The target is a PIN domain-containing protein from Cyanophyceae.

Target sequence: MKPVFADASYWIALFNRNDDLHAIAAELHRSIEAQNTRIITREMVLTEFLNFFTQAVGRTRQQAANSAMETRQYPNITVIPQTTELFDRALNLYTQRPDKQWSLTDCSSFVLMQDLEIQAALTHDKHFEQAGFQVLMRKVTD

Starting binder: MSIEKLEKYLGQFRAFAREVEEIIRRKEADGKADPAQIRWNRAMLEFTQDTARELEEEIKRRKQ

Backbone model:
Amino acid sequence: MKPVFADASYWIALFNRNDDLHAIAAELHRSIEAQNTRIITREMVLTEFLNFFTQAVGRTRQQAANSAMETRQYPNITVIPQTTELFDRALNLYTQRPDKQWSLTDCSSFVLMQDLEIQAALTHDKHFEQAGFQVLMRKVTD
Amino acid sequence: MSIEKLEKYLGQFRAFAREVEEIIRRKEADGKADPAQIRWNRAMLEFTQDTARELEEEIKRRKQ
């Protein structure tokens, strides 16, 4: 099975109480677990996920932390560490495409996906599509 | 956020919780699933159930 890249928007959609993309993310989770699809992600993605829940009330902040800790233990998910090498390569892409509104985080993800020959991402972010990757979290048109 | 939207999200989270419970049940019955895969899905289930409870409590507060 081909691995997929997971962006923060996927995990946020799974757990954010008011995310309109929850149903799509849940459907993708079911498919991933049924097929044992390998997921590649980045430490900065988990950082963004946890930062999203920083000011959450109740048990939400703790549950987000627990989920991130279990993600790091799950054998079908590989969490790529943040390194100076990846930062430098992402910054190079960032500077070469001033015509795009790609964040440094986006650029880091694109560089990693190219290196690992990953063609599809668990995200709804149009920037992945602009970069030539398949976006898996498309809303169902009503 | 309207009560209608809160009830929609509550329904979605309850549905997802049931799906994750089924995933865990099938992997446990299989007997070949990695324990870390089970733990990951249990963490996901707990998070989802807590979120559903928070939505339910918010709806109750608004109907007082």

All structures and binding effects here were computed rather than measured, and may be mistaken.

## Round 1: Phe13 and Trp40

With glutamine in place of Phe13 on its first helix and leucine in place of Trp40 on its second, the binder ranked far worse. Phe13 had rested against the target's Leu14 through Arg17 and His22, a patch glutamine only grazed. Leucine kept the target's Glu70, Thr71 and Tyr74 but lost His29, Glu33, Ile77 and a hydrogen bond to Thr71. Either missing ring could explain the drop.

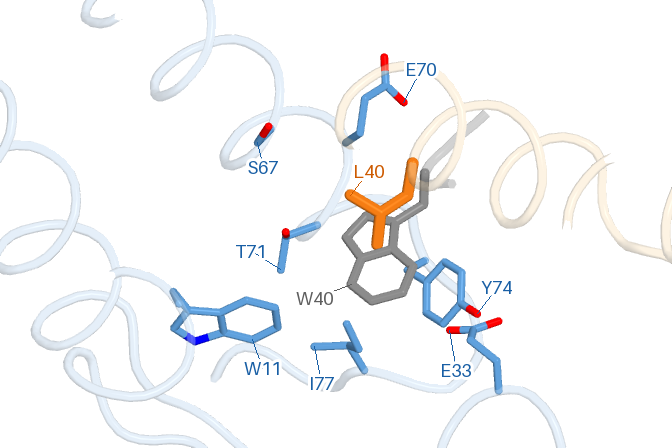
Leucine in place of Trp40 near the target's Glu70, Thr71 and Tyr74, with the old side chain gray, the new one orange and target residues blue. Only one of the repeated predictions is pictured each time, with dashes for its possible hydrogen bonds; the text follows the consensus of the predictions, so the two can differ.

## Round 2: Ala36 and Asp50

Leucine in place of Ala36 and glutamate in place of Asp50, both on the binder's second helix, left computed binding about level. Leucine settled against the target's Pro75. Glutamate traded a salt bridge with the target's Arg59 for a hydrogen bond to its backbone.

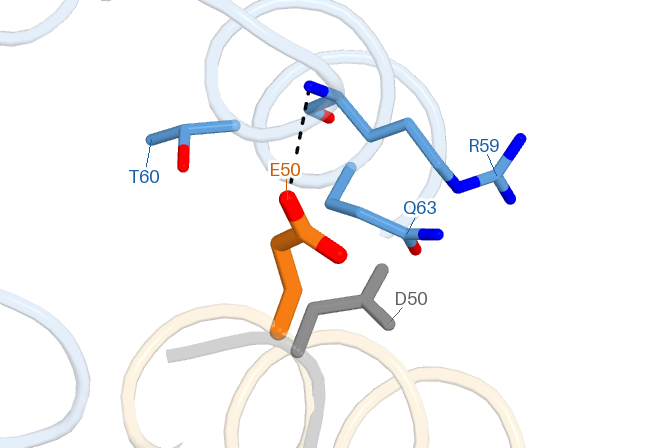
Glutamate in place of Asp50, beside the target's Arg59, Thr60 and Gln63.

## Round 3: Ala43 and Glu46

Threonine in place of the binder's Ala43, with asparagine in place of Glu46, was predicted to be harmless. Threonine added contact with the target's Asn66 and Ser67, while asparagine nearly lost its Gln63 and the binder's Trp40 gave up a hydrogen bond. Gains and losses may have cancelled.

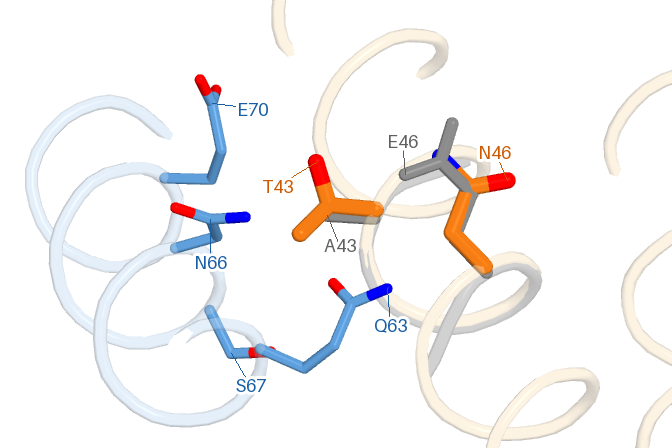
Threonine in place of Ala43 and asparagine in place of Glu46, facing the target's Gln63, Asn66, Ser67 and Glu70.

## Round 4: Gln12 and Met44

The binder ranked about the same with threonine in place of Gln12 and phenylalanine in place of Met44. Position 12 stayed peripheral. Phenylalanine kept methionine's contacts with the target's Phe15 and His29 and added Trp11, Leu14 and Ser67. The contacts do not explain why this wider reach earned nothing.

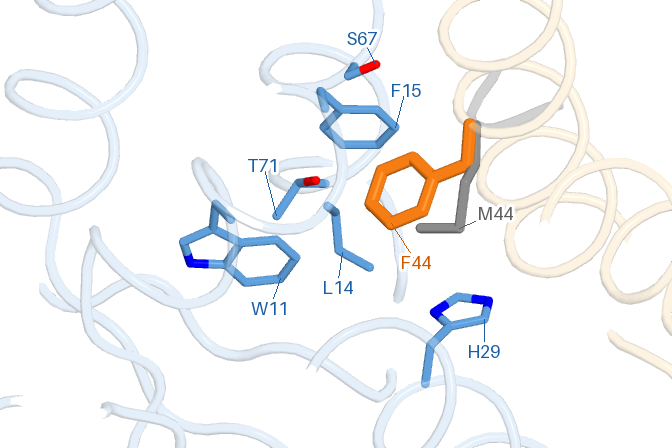
Phenylalanine in place of Met44, among the target's Trp11, Leu14, Phe15 and His29.

## Round 5: Phe13 and Gln37

Predicted affinity decreased sharply with asparagine in place of the binder's Phe13 and tryptophan in place of Gln37. Asparagine merely brushed the target's Arg17, while tryptophan preserved hydrogen bonds to its Glu33 and Tyr74, though not Asn36. Alongside round 1, this suggested that a polar amide could not substitute for the Phe13 ring.

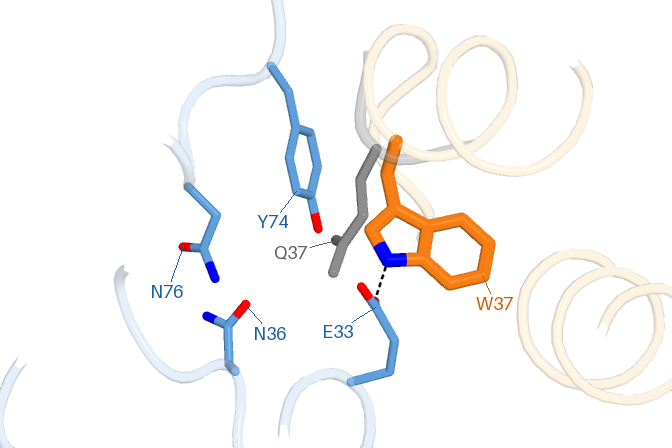
Tryptophan in place of Gln37, near the target's Glu33, Asn36 and Tyr74.

## Round 6: Asp50 and Glu54

Glutamine in place of Asp50 and serine in place of Glu54, late in the binder's second helix, were computed to be neutral together. The salt bridge to the target's Arg59 disappeared, and position 54 switched its hydrogen bond from the target's Thr60 to Arg17. Neither negative charge appeared essential.

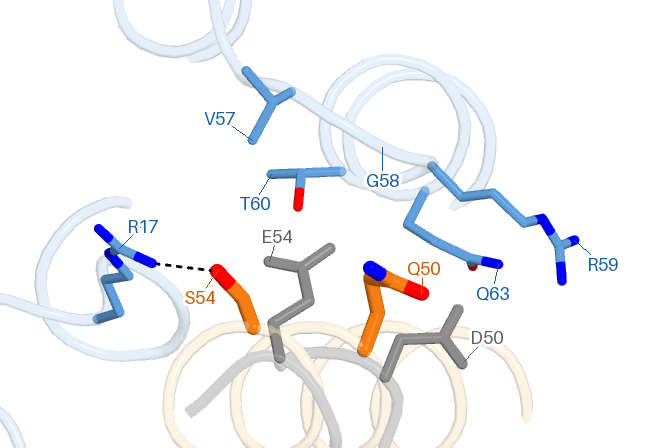
Glutamine in place of Asp50 and serine in place of Glu54, with the target's Arg17, Arg59, Thr60 and Gln63.

## Round 7: Lys27 and Phe47

Asparagine in place of the binder's Lys27 and valine in place of Phe47 sent computed binding far down. Asparagine lost lysine's salt bridge to the target's Glu33. Phe47 had spanned the target's Phe15, Phe53, Thr60, Gln63 and Ala64, of which valine reached only Phe15 and Gln63. It probably underfilled this partly hydrophobic pocket, though both mutations may have contributed.

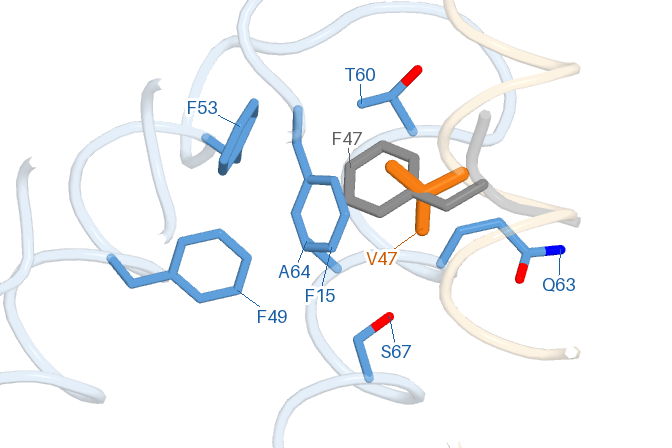
Valine in place of Phe47, near the target's Phe15, Phe53, Gln63 and Ala64.

## Round 8: Arg39 and Glu46

Predicted affinity hardly moved with asparagine in place of the binder's Arg39 and serine in place of Glu46. Serine formed a hydrogen bond to the target's Gln63, while the salt bridge to its Glu70 vanished. Surface charge pairs often contribute little because water competes for both partners, which may have applied here.

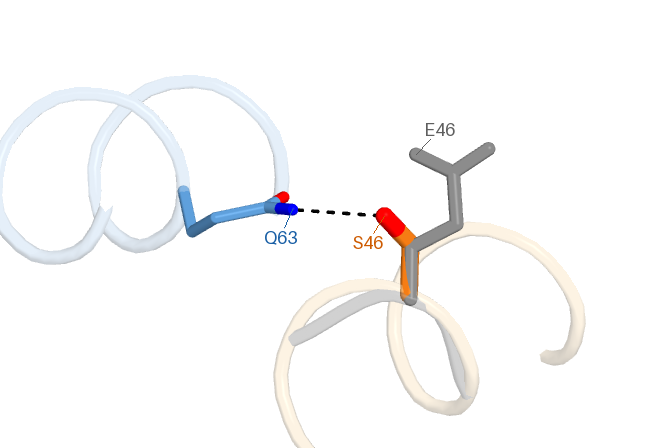
Serine in place of Glu46, next to the target's Gln63.

## Round 9: Met44 and Phe47

Leucine in place of the binder's Met44, paired with tyrosine in place of Phe47, was computed to be strongly unfavorable. Leucine retained methionine's partners. Tyrosine hydrogen-bonded to the backbone of the target's Phe15 but left its Phe53 and Ala64. Accommodating the hydroxyl may have pulled the ring away from those nonpolar surfaces.

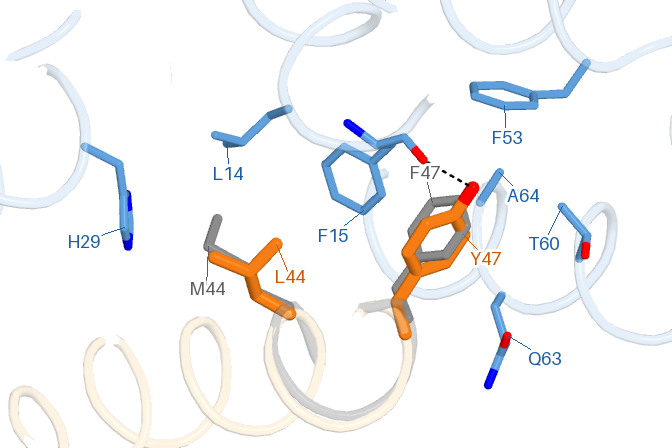
Tyrosine in place of Phe47 and leucine in place of Met44, with the target's Phe15, His29, Phe53 and Ala64.

## Round 10: Phe16 and Thr51

A binder with leucine in place of Phe16 and tyrosine in place of Thr51 ranked far worse. It could not be reliably placed on the target, so its new contacts were unknown. Phe16 had covered the target's Leu14, His22, Ala26 and His29, and Thr51 had leaned on its Arg17. Lost packing or added bulk could have been responsible.

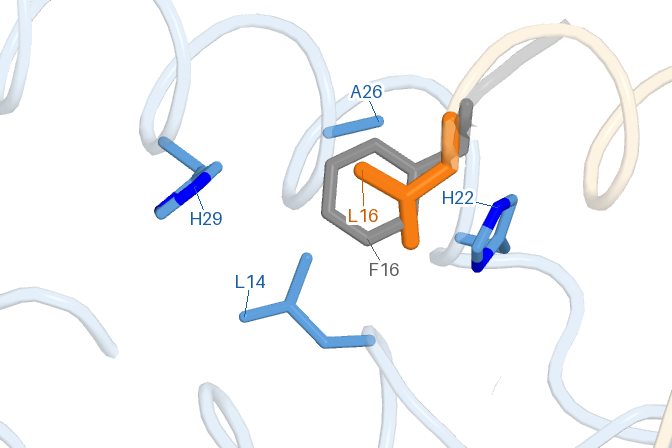
Leucine in place of Phe16, with the target's Leu14, His22, Ala26 and His29.

## Round 11: Ala43 and Thr51

A binder with glutamine in place of Ala43 and asparagine in place of Thr51 ranked better, replacing the start as the running best. Alanine had touched only the target's Glu70, whereas glutamine also reached Asn66 and hydrogen-bonded to Ser67 and to Gln63's side chain and backbone. Asparagine stayed against the target's Arg17, adding hydrogen bonds to it and to the Phe15 backbone. Amides both donate and accept hydrogen bonds, which plausibly suited these polar spots, but neither mutation was tested alone.

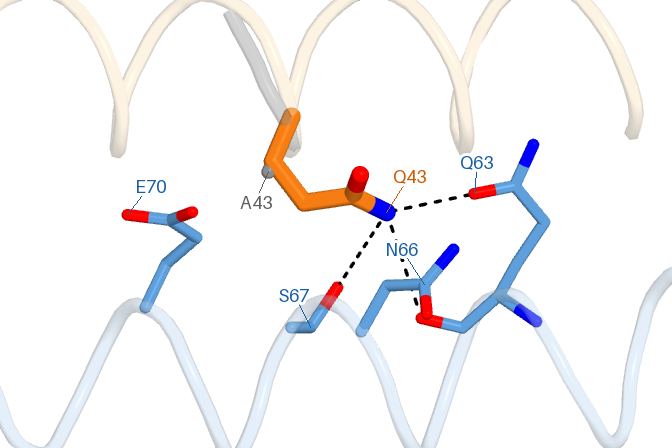
Glutamine in place of Ala43, facing the target's Gln63, Asn66, Ser67 and Glu70.

## Round 12: Trp40 and Gln43

In the new running best, isoleucine in place of Trp40 and asparagine in place of Gln43 were predicted to be very harmful. No trustworthy binding arrangement emerged. Isoleucine lacks the flat face that had met the target's Trp11, Glu70, Thr71 and Tyr74, and asparagine may have been too short for glutamine's hydrogen bonds.

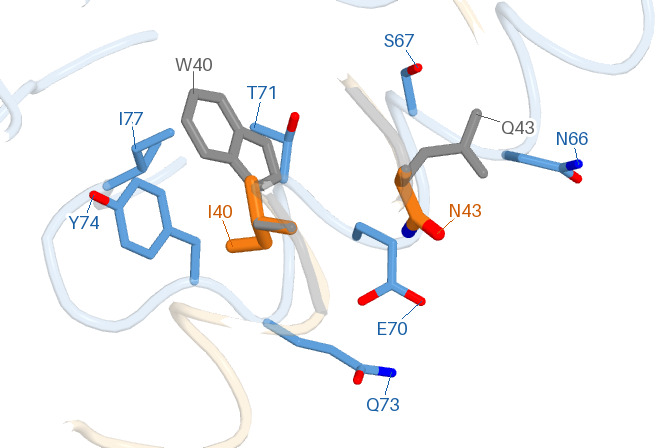
Isoleucine in place of Trp40 and asparagine in place of Gln43, laid onto the earlier design's pose near the target's Ser67, Glu70 and Tyr74.

## Round 13: Phe16 and Glu46

Computed binding held roughly steady with histidine in place of the binder's Phe16 and isoleucine in place of Glu46. Histidine lost the target's Leu14 but kept His22 and Ala26 and hydrogen-bonded to His29, suggesting that a polar ring could serve here. Isoleucine gave up a salt bridge to the target's Arg59 at no evident net cost.

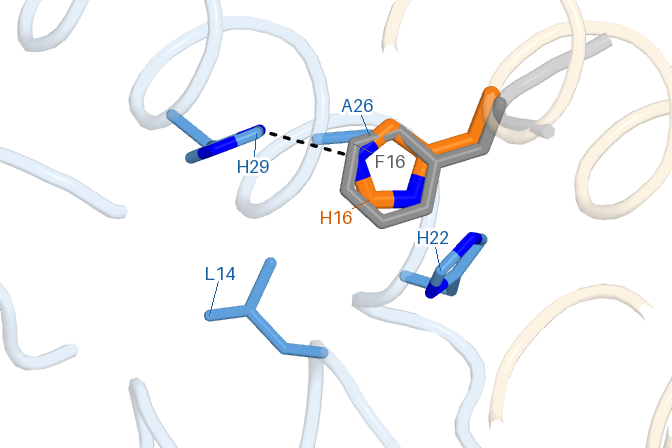
Histidine in place of Phe16, beside the target's Leu14, His22, Ala26 and His29.

## Round 14: Phe16 and Phe47

With glutamine in place of the binder's Phe16 and tryptophan in place of Phe47, predicted affinity decreased. Glutamine lost the target's Leu14 and His29, while tryptophan gained its Phe49 and Phe53. The missing ring at 16 may have outweighed that gain, or the larger ring may have disturbed the binder's Gln43, which lost its bond to the target backbone.

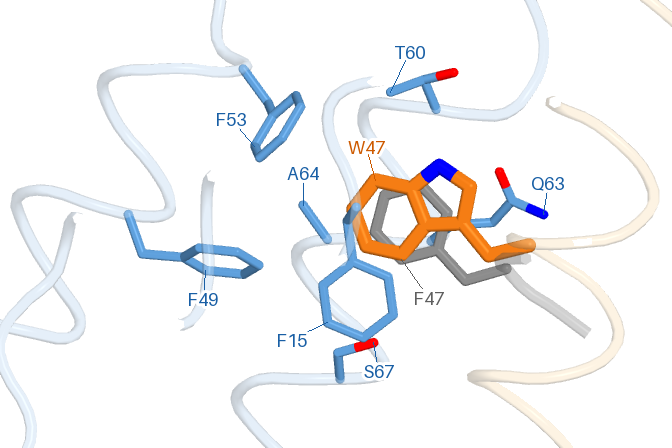
Tryptophan in place of Phe47, among the target's Phe15, Phe49 and Phe53.

## Round 15: Trp40 and Asn41

Tyrosine in place of the binder's Trp40 and histidine in place of Asn41 were computed to be favorable, and both joined the running best. Tyrosine kept the target's Glu70, Thr71 and Tyr74 while exchanging Trp11 for Ile77. Histidine preserved asparagine's hydrogen bonds to the target's His29 and Glu33 and added packing against Glu33 and Tyr74. The neighboring rings may have fitted this surface better as a pair.

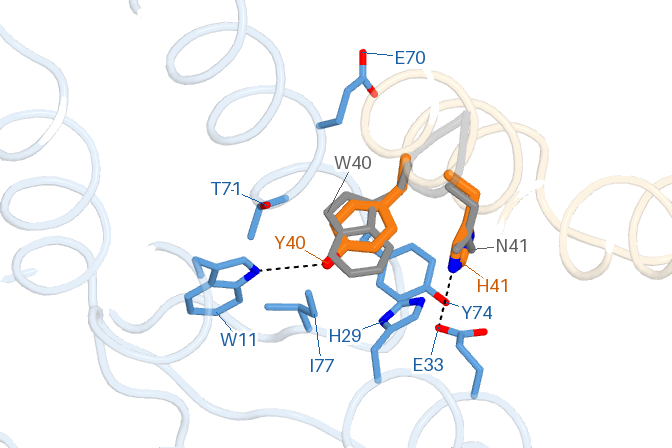
Tyrosine in place of Trp40 and histidine in place of Asn41, with the target's His29, Glu33, Tyr74 and Ile77.

## Round 16: Glu46 and Glu54

Leucine in place of the binder's Glu46 and glutamine in place of Glu54 were predicted to be harmless, leaving the running best unchanged. Leucine dropped the polar links to the target's Arg59 and Gln63. Glutamine gained hydrogen bonds to the target's Arg17 and Thr60, but the binder's Asn51 lost its own to Arg17, perhaps making an even trade.

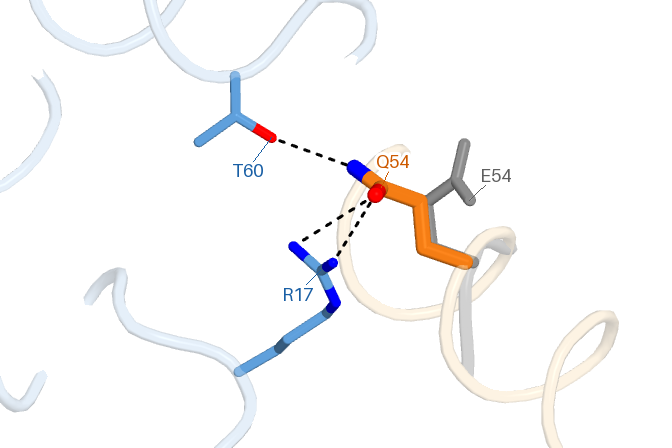
Glutamine in place of Glu54, near the target's Arg17 and Thr60.

## Round 17: Phe16 and Thr48

Computed binding went down steeply with glycine in place of the binder's Phe16 and aspartate in place of Thr48. The modelled complex was too uncertain to read. Glycine removed the ring and may have loosened the first helix, while aspartate put a charge where threonine had skimmed the target's hydrophobic Phe15.

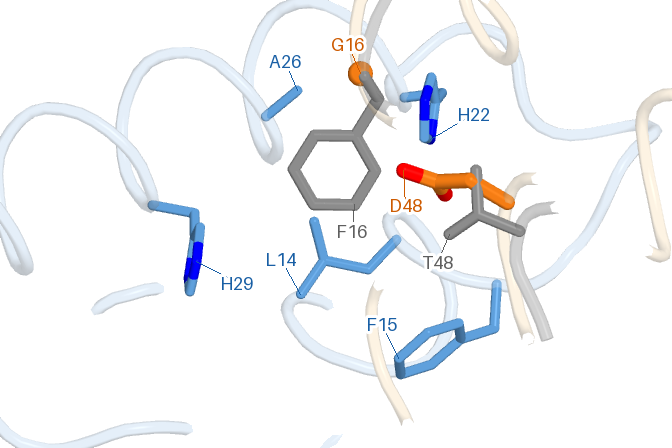
Glycine in place of Phe16 and aspartate in place of Thr48, laid onto the earlier design's pose near the target's Leu14, Phe15 and His29.

## Round 18: Tyr40 and Phe47

Given phenylalanine in place of Tyr40 and tyrosine in place of Phe47, the binder ranked far worse. Position 40 lost the target's Ile77, and the binder's Gln43 lost its hydrogen bonds. As in round 9, the new tyrosine bonded to the target's Phe15 backbone and left Phe53 and Ala64, again casting suspicion on its hydroxyl.

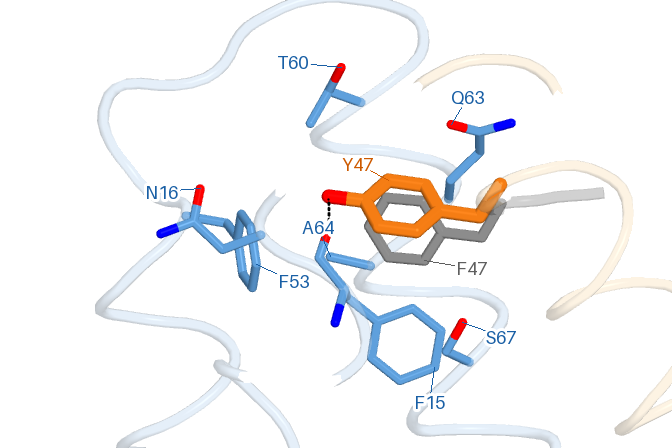
Tyrosine in place of Phe47, beside the target's Phe15, Phe53, Gln63 and Ala64.

## What this target wants

The best design came from round 15 and ranked far better than the start. It carried tyrosine in place of Trp40, histidine in place of Asn41, glutamine in place of Ala43 and asparagine in place of Thr51.

Final binder: MSIEKLEKYLGQFRAFAREVEEIIRRKEADGKADPAQIRYHRQMLEFTQDNARELEEEIKRRKQ

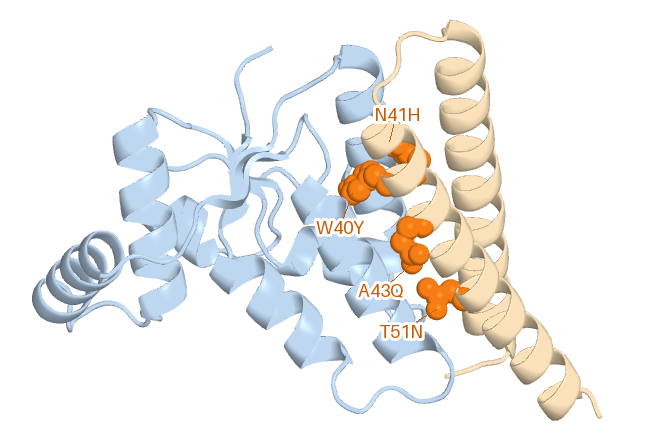
The final complex, with the target pale blue, the binder pale orange and side chains that differ from the start as orange spheres.

The predictions favor aromatic anchors on both binder helices, though paired mutations make each position's role an inference. On the first helix, they favor Phe13 against the target's Phe15, Arg17 and His22, and phenylalanine or histidine at 16 against its Ala26 and His29. On the second, they favor Phe47 beside the target's Phe15, Phe53 and Ala64, and Tyr40 with His41 near its Glu33 and Tyr74. Amides complete the preferred interface, with the binder's Gln43 reaching the target's Gln63 and Ser67, and the binder's Asn51 reaching the target's Arg17 and Phe15 backbone.

The predictions argue against nonaromatic side chains at binder positions 13, 16, 40 and 47, and against tyrosine at 47. The salt bridges from positions 39, 46 and 50 appeared replaceable, and extra contact at 36 or 44 brought no evident gain in computed binding.